Client: The target is a CheW-like domain-containing protein from Gammaproteobacteria: MAQLPSDISSLLIPMQGRPWMVPNIVVAEVIPLRQPDRPGHGPEWLLGWLSWRDQQIPLLSFEKLNESGQVTIGQDARIAVLNTVASKAPFYAVIVQGIPRLMKVAKDDPVEEPVDTGPAEAMYIQVGGDLAVIPDLDAIEGAVAGLQKPA

My starting nanobody is: QVQLQESGGGLVQAGDSLRLSCTTSGSTFDIYAMGWFRQAPGEEREFGASIDNGGGTKYADSVKGRFTISRDNAKNTVYLQMNSLKAEDTAVYYCAADLFFPSDRAEEYDYWGQGTQVTVSS

Predicted starting complex, target first:
Amino acid sequence: MAQLPSDISSLLIPMQGRPWMVPNIVVAEVIPLRQPDRPGHGPEWLLGWLSWRDQQIPLLSFEKLNESGQVTIGQDARIAVLNTVASKAPFYAVIVQGIPRLMKVAKDDPVEEPVDTGPAEAMYIQVGGDLAVIPDLDAIEGAVAGLQKPA
Amino acid sequence: QVQLQESGGGLVQAGDSLRLSCTTSGSTFDIYAMGWFRQAPGEEREFGASIDNGGGTKYADSVKGRFTISRDNAKNTVYLQMNSLKAEDTAVYYCAADLFFPSDRAEEYDYWGQGTQVTVSS
């Protein structure tokens, strides 16, 4: 009997607000919080540039990009380096508020929650009694694509 | 991109109090750790106090108990309240900013203000 395609490996990623829910392949690496190697110039959500695997990648504040107000950096904060969904787009990094947790999510378990989204949020969902947000990865990648790399 | 401007310096007598302010431009102040350093003539910059973005503070032994650092993220401002001032507190006081982590070492800070003179006469 063929196995039913029932579960999606997802990451629940702590954020200042509701946690992100993304497929596990979205996260390339989680590294300790550290100061960017080069300062950011341009939009306020660009915190600076990291040297990662011989590349300069932008470090973002999702909360500033999403216009979510004041940001507090917790003791458990990390940097998540993200794969892009568009081929050949560069990697980028975001501050997250803890270590992502792996979870298996059945295709029918998430229930969309009708909550107004910020400019970088796609939707809110209920999963396992918890409210999470699916980030708008296309919007975030679009903002990243507009950045000028440092010289 | 972060611009810092100190104010509140001046001439006071020993035993007096003085409050320094440092304002920043932009909405990212809340992510920065902030520090106050001071430099007397002919000396290197010396750590005074630091405050992380969550309000945790650290002080040099020479000012502990007399100086208080605080921040108001809504006003993009960090303060240094200086009580019981002594002649040896005479210096140019600099505000500094660093992303995420406060430090007691001046070389760790990327952004600096122009400084404000504090002179304590005996």

Where do they meet?

Consultant: Mostly on target loops around L33–P39, E44 and Q70–Q75, with strand residues L47, L59 and I95 and helical K64. Numbering is sequential along each chain, the nanobody included. Structures and effects here are computed, not measured. In the nanobody's CDR1, S27 hydrogen-bonds to target E44 and K64, and D30 forms a salt bridge with K64. N53 in CDR2 bonds to the target backbone, while L99, F100 and F101 in CDR3 make largely hydrophobic contacts.

Client: Replacements are always in the nanobody, and each step is compared with the incumbent, the best design so far. What does L99Y/F101L do?

Consultant: It is strongly disfavored by the calculation. L99 originally rests against target P36 and L47, and F101 against L33 and R34. The variant cannot be placed reliably, so contacts offer no explanation.

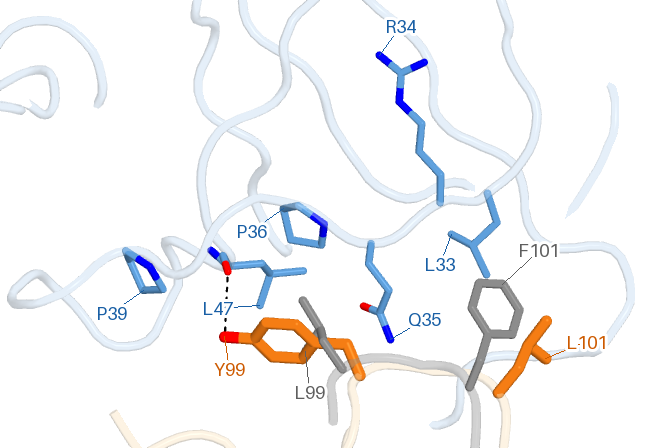
L99Y/F101L near target L33, R34, P36 and L47, with old side chains gray, new ones orange and target residues blue. Each close-up shows one of several predicted models, with close polar atoms joined by dashes; some don't hold up in repeat predictions, and the text doesn't count them.

Client: And I31V/L99Y/F101L?

Consultant: The predicted effect is negative. Valine shortens a CDR1 side chain that meets target L47, V71 and I73, but again the binding geometry is uncertain.

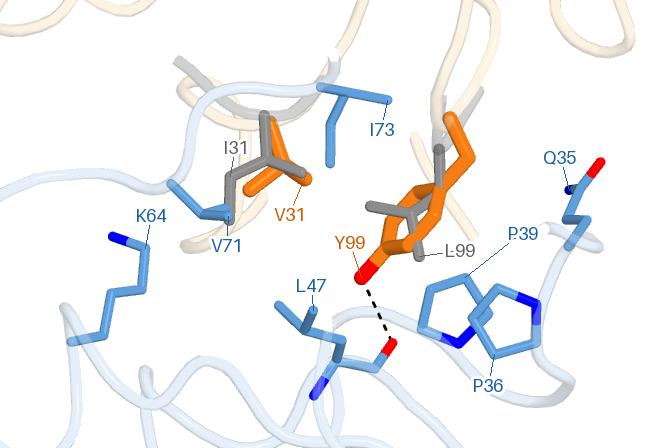
L99Y and I31V near target P36, L47, V71 and I73.

Client: What about N53S/G56S/L99Y?

Consultant: It is predicted to be neutral, so the starting design stays. S53 keeps asparagine's hydrogen bond to the target I73 backbone but loses the one to V71. S56 in CDR2 finds no lasting partner, Y99 covers the same residues as leucine, and nanobody D110 gains a salt bridge with target R38.

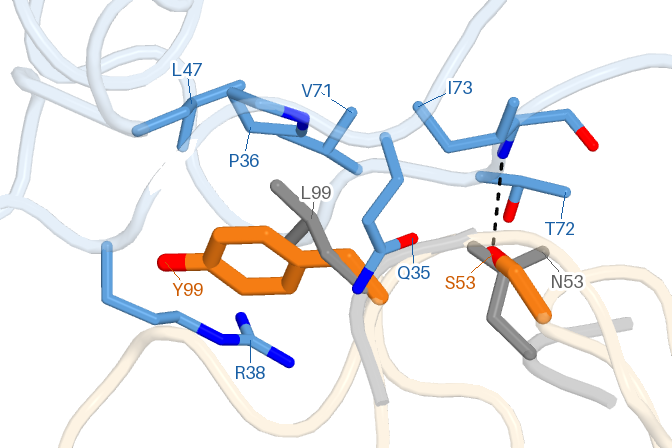
L99Y and N53S near target P36, L47, V71 and I73.

Client: S27I/D98G?

Consultant: This is predicted to weaken binding. No dependable complex emerges, though isoleucine lacks the hydroxyl that bonds to target E44, and glycine lacks the carboxylate that bonds to Q35.

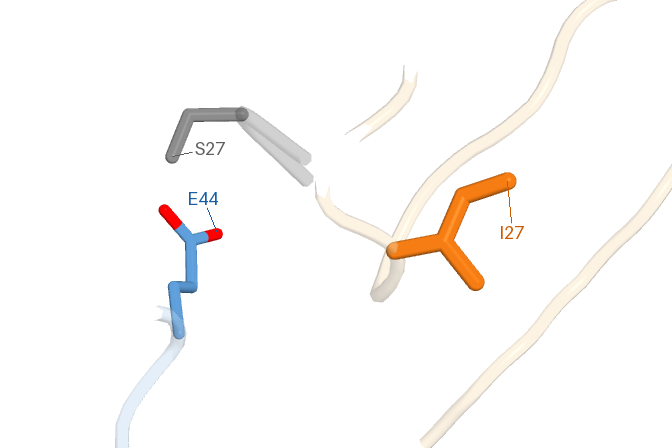
S27I beside target E44, overlaid on the earlier pose.

Client: How does G26K/N53S/D98Q fare?

Consultant: It is predicted to bind more tightly and becomes the incumbent. K26, like glycine, only brushes target E44. S53 retains the bond to I73, Q98 gives up the bond to Q35, and nanobody T28 now reaches K64. These contacts hardly explain the gain, though the added positive charge might suit nearby E44.

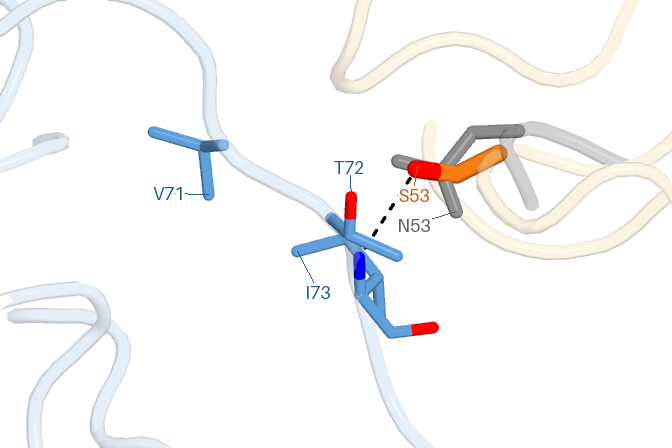
N53S beside target V71, T72 and I73.

Client: From there, D30W/L99T/F100T?

Consultant: The predicted effect is strongly negative, with no trustworthy pose. Tryptophan cannot form D30's salt bridge to target K64. Threonines offer less hydrophobic surface, notably where F100 nestles among target L33, L59, I73 and I95. Any of these losses could matter.

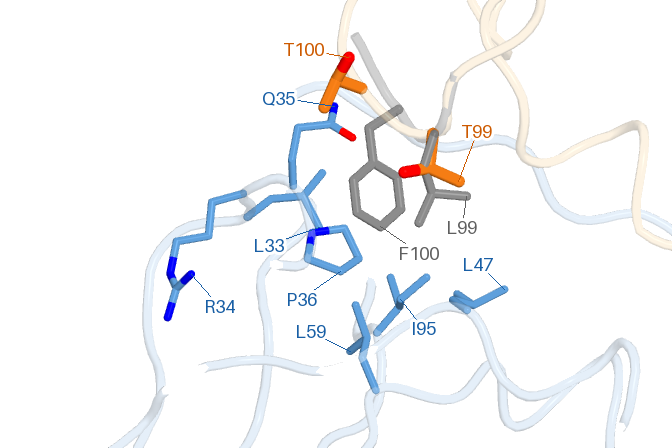
F100T and L99T near target L33, L47, L59 and I95, overlaid on the earlier pose.

Client: G56S/Q98R?

Consultant: The calculation favors it, and both replacements are carried forward. R98 lies against target Q35, which glutamine only grazes, and nanobody F100 adds contact with L47. S56 still has no steady partner. Arginine's reach may help, but the two are not tested separately here.

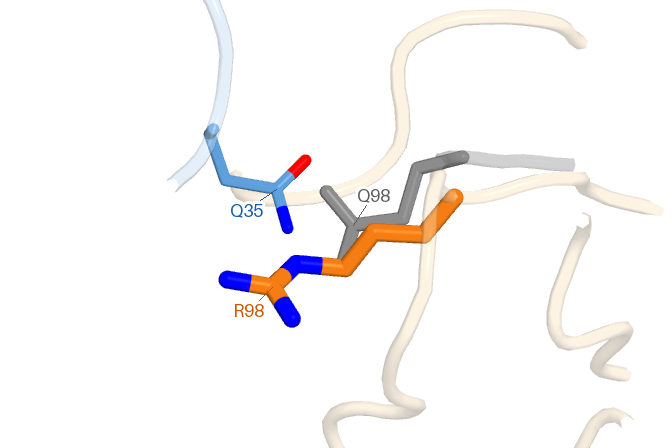
Q98R beside target Q35.

Client: L99R/F100L?

Consultant: That variant is predicted to bind more weakly. R99 keeps the backbone bond to target Q35 and adds one to the L46 backbone. L100, however, reaches only P36 and I95, losing L33, R34, L47, L59 and I73. Leucine probably fills this hydrophobic patch less well than the ring.

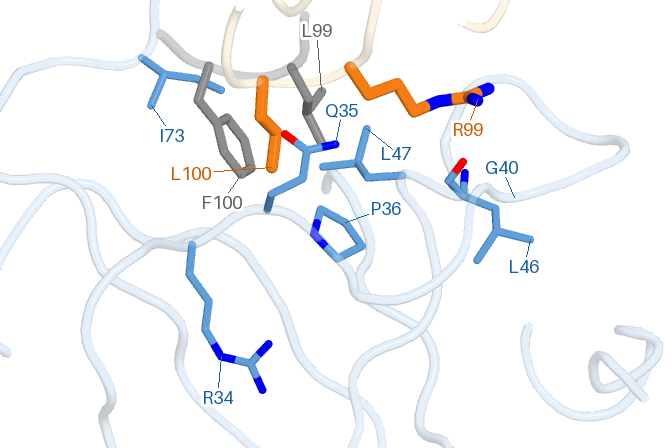
F100L and L99R near target P36, L46, L47 and I73.

Client: What happens with S27A/T28D?

Consultant: It is predicted to be deleterious. A27 keeps the backbone bonds to target E44 and K64 but loses the side-chain bond to E44. D28 sits more loosely than threonine against both, perhaps repelled by E44.

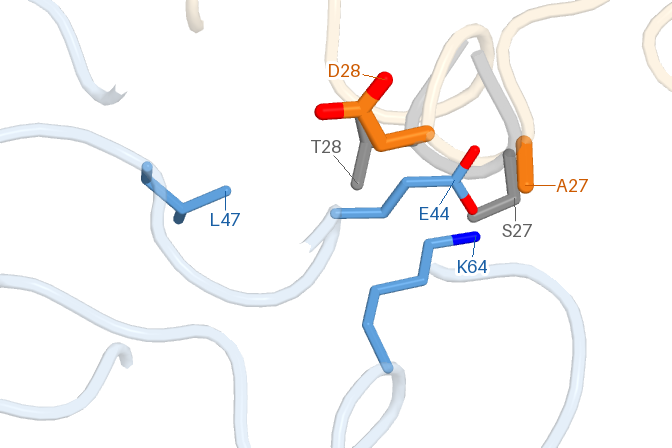
S27A/T28D near target E44, L47 and K64.

Client: S27P/F100Y?

Consultant: The calculation disfavors it. Proline, with neither a hydroxyl nor a backbone NH, touches target E44 without serine's hydrogen bonds. Y100 bonds to the R34 backbone but loses L47 and L59, so its hydroxyl may fit poorly in these oily surroundings.

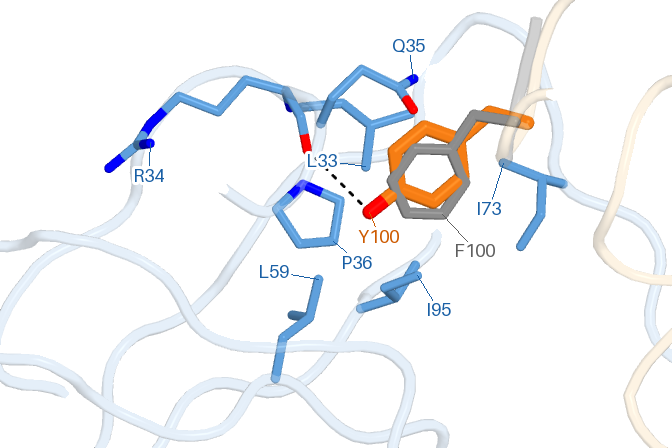
F100Y among target L33, R34, L59, I73 and I95.

Client: T28I/R98N/F101W?

Consultant: Binding is predicted to weaken greatly, and the nanobody shifts. I28 leaves target E44 and K64 for I73, N98 loses Q35, and W101 moves from L33 to the Q35–P39 stretch. Tryptophan's broad contact belongs to a different arrangement and apparently does not compensate.

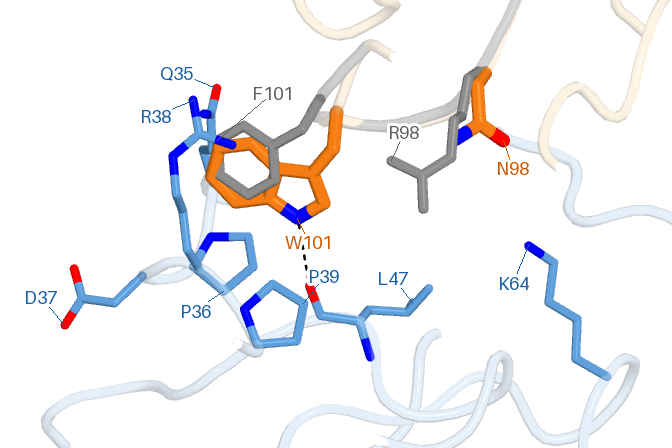
F101W and R98N near target Q35–P39, with the old binder overlaid on the new pose.

Client: T28L/R98F?

Consultant: Strongly disfavored by the calculation, with no credible placement. Hydrophobic side chains replace polar ones beside target E44, K64 and Q35, a plausible but unconfirmed mismatch.

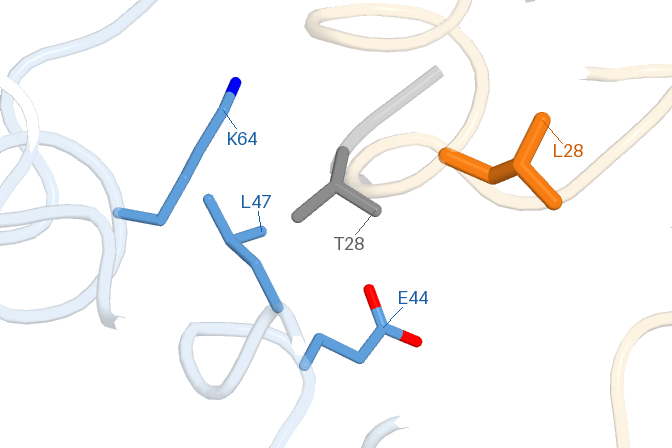
T28L near target E44, L47 and K64, overlaid on the earlier pose.

Client: And K26H/D30G/I31W?

Consultant: Its predicted effect is negative. H26 leans on target E44, and W31 extends to S61, T72 and I95. But G30 gives up the K64 salt bridge and the V71 hydrogen bond, and nanobody S53 loses I73. Added bulk seems a poor substitute for those anchors.

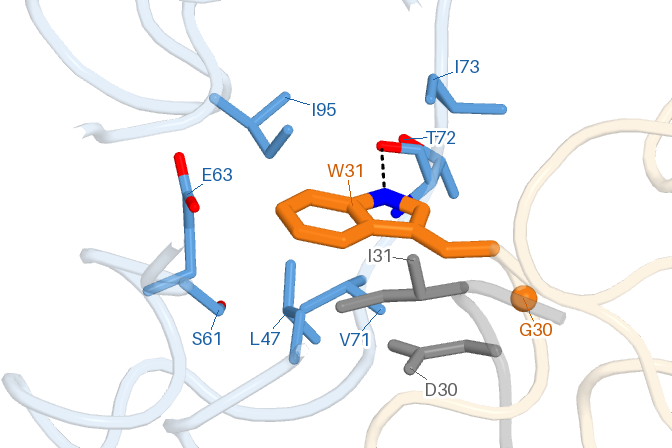
I31W and D30G near target L47, V71, T72 and I73.

Client: S27Q/D30E/Y111H?

Consultant: It is predicted to bind much more weakly. Q27 keeps the backbone bonds but not serine's side-chain bond to target E44, and E30 preserves aspartate's contacts. H111 in CDR3 loses a faint touch on P39, while nanobody I31 loses K64 and S53 loses I73. Longer side chains may displace neighboring residues, though the size of the drop is hard to explain.

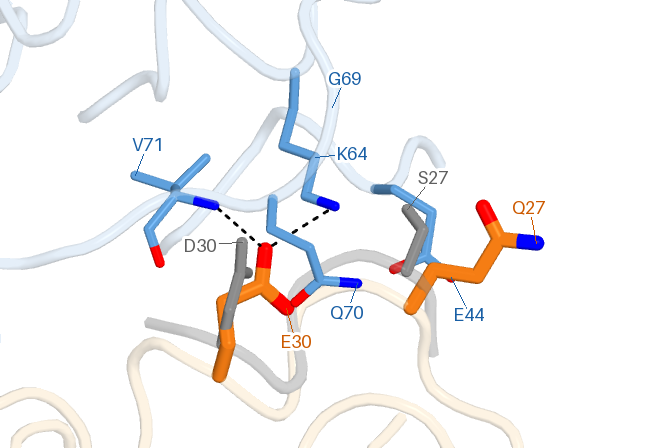
D30E and S27Q near target E44, K64, Q70 and V71.

Client: K26R/S27H/L99Q?

Consultant: This is predicted to be highly deleterious. R26 only skims target G42–E44. H27 loses the side-chain bond to E44 and the backbone bond to K64, and Q99 trades its bond to Q35 for one to the L47 backbone. Disturbing both loops may be the cost.

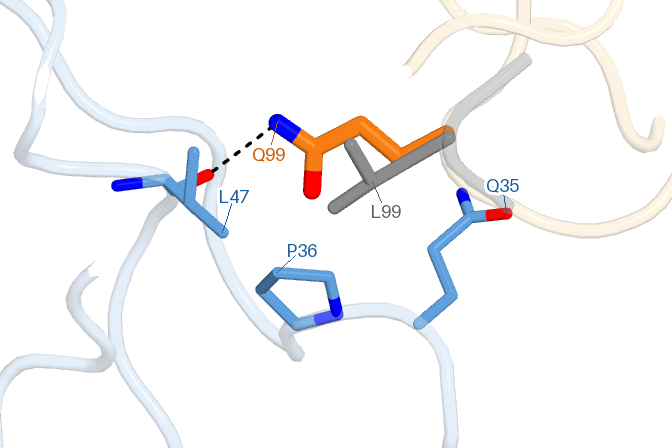
L99Q near target Q35, P36 and L47.

Client: F101G/Y111F?

Consultant: The predicted effect is essentially nil, and the incumbent stays. G101 loses target L33, while F111 and nanobody D110 settle against P39. Either the ring at 101 contributes little or the new contacts offset its loss.

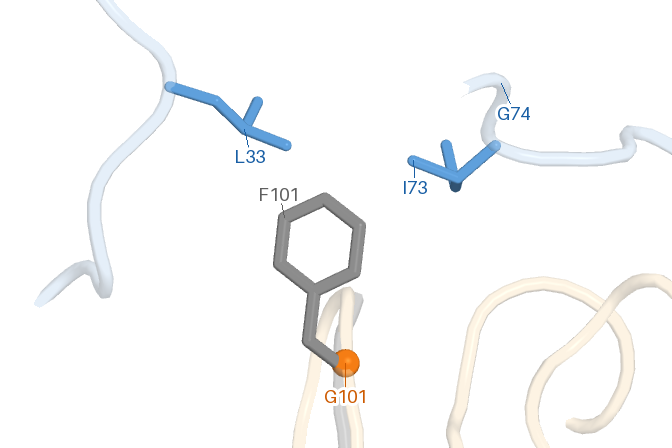
F101G near target L33, I73 and G74.

Client: What about I31V/L99Y/F101L on the present incumbent?

Consultant: Here it is predicted to strengthen binding, and it is kept. Y99 retains the backbone bond to target Q35, spreads over R38, P39 and L47, and bonds to the L47 backbone. L101 keeps L33 and adds R34 and a backbone bond to Q35. V31 makes lighter contact than isoleucine and S27 loses its hydrogen bonds, but S56 now meets target Q75. The same replacements are disfavored on the starting design, so their value depends on the changes already made.

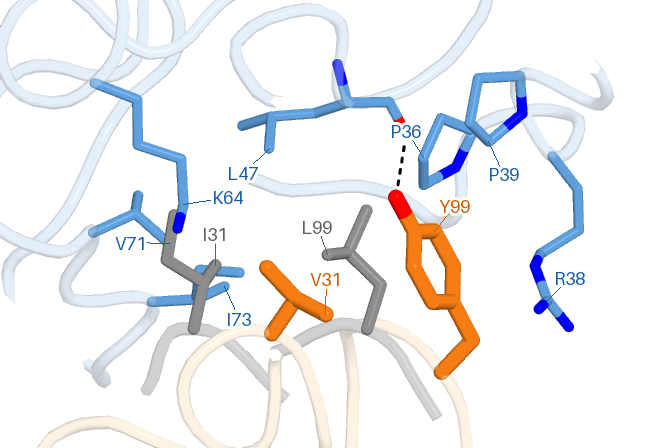
L99Y and I31V near target R38, P39, L47 and I73.

Client: Which design is best overall?

Consultant: That one, G26K/I31V/N53S/G56S/D98R/L99Y/F101L. It has a confidently modelled interface and is predicted to bind far more tightly than the start: QVQLQESGGGLVQAGDSLRLSCTTSKSTFDVYAMGWFRQAPGEEREFGASIDSGGSTKYADSVKGRFTISRDNAKNTVYLQMNSLKAEDTAVYYCAARYFLPSDRAEEYDYWGQGTQVTVSS

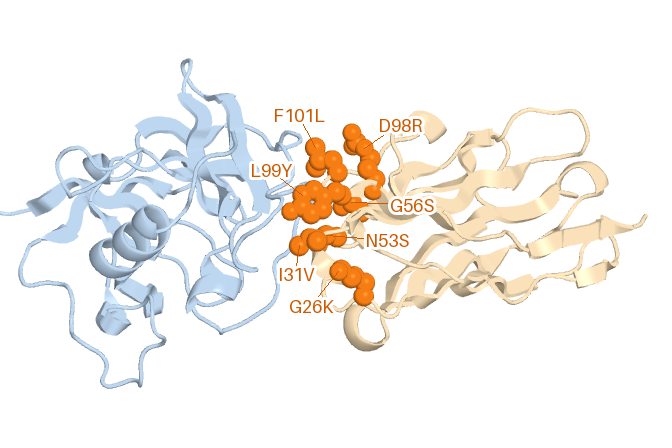
The final complex, with the target pale blue, the nanobody pale orange and changed side chains as orange spheres.

Client: So what does this target want from a binder?

Consultant: The predictions favor phenylalanine at nanobody position 100, against target L47, L59, I73 and I95, and aspartate at 30, paired with K64. Small polar serines at 53 and 56 suit the I73 backbone and Q75. With those serines, K26 and R98 in place, Y99 and L101 are favored together with V31, bonding to the target backbone at Q35 and L47. Nanobody Y32 and D110 engage target R38.

The predictions argue against shrinking F100 or giving it a hydroxyl, and against replacing D30, S27 or T28, although S27's bonds are absent from the final model. Variants with tryptophan at 30, 31 or 101 are also disfavored. Because replacements come in groups, these preferences are inferences, and each needs reassessing when the rest of the binder changes.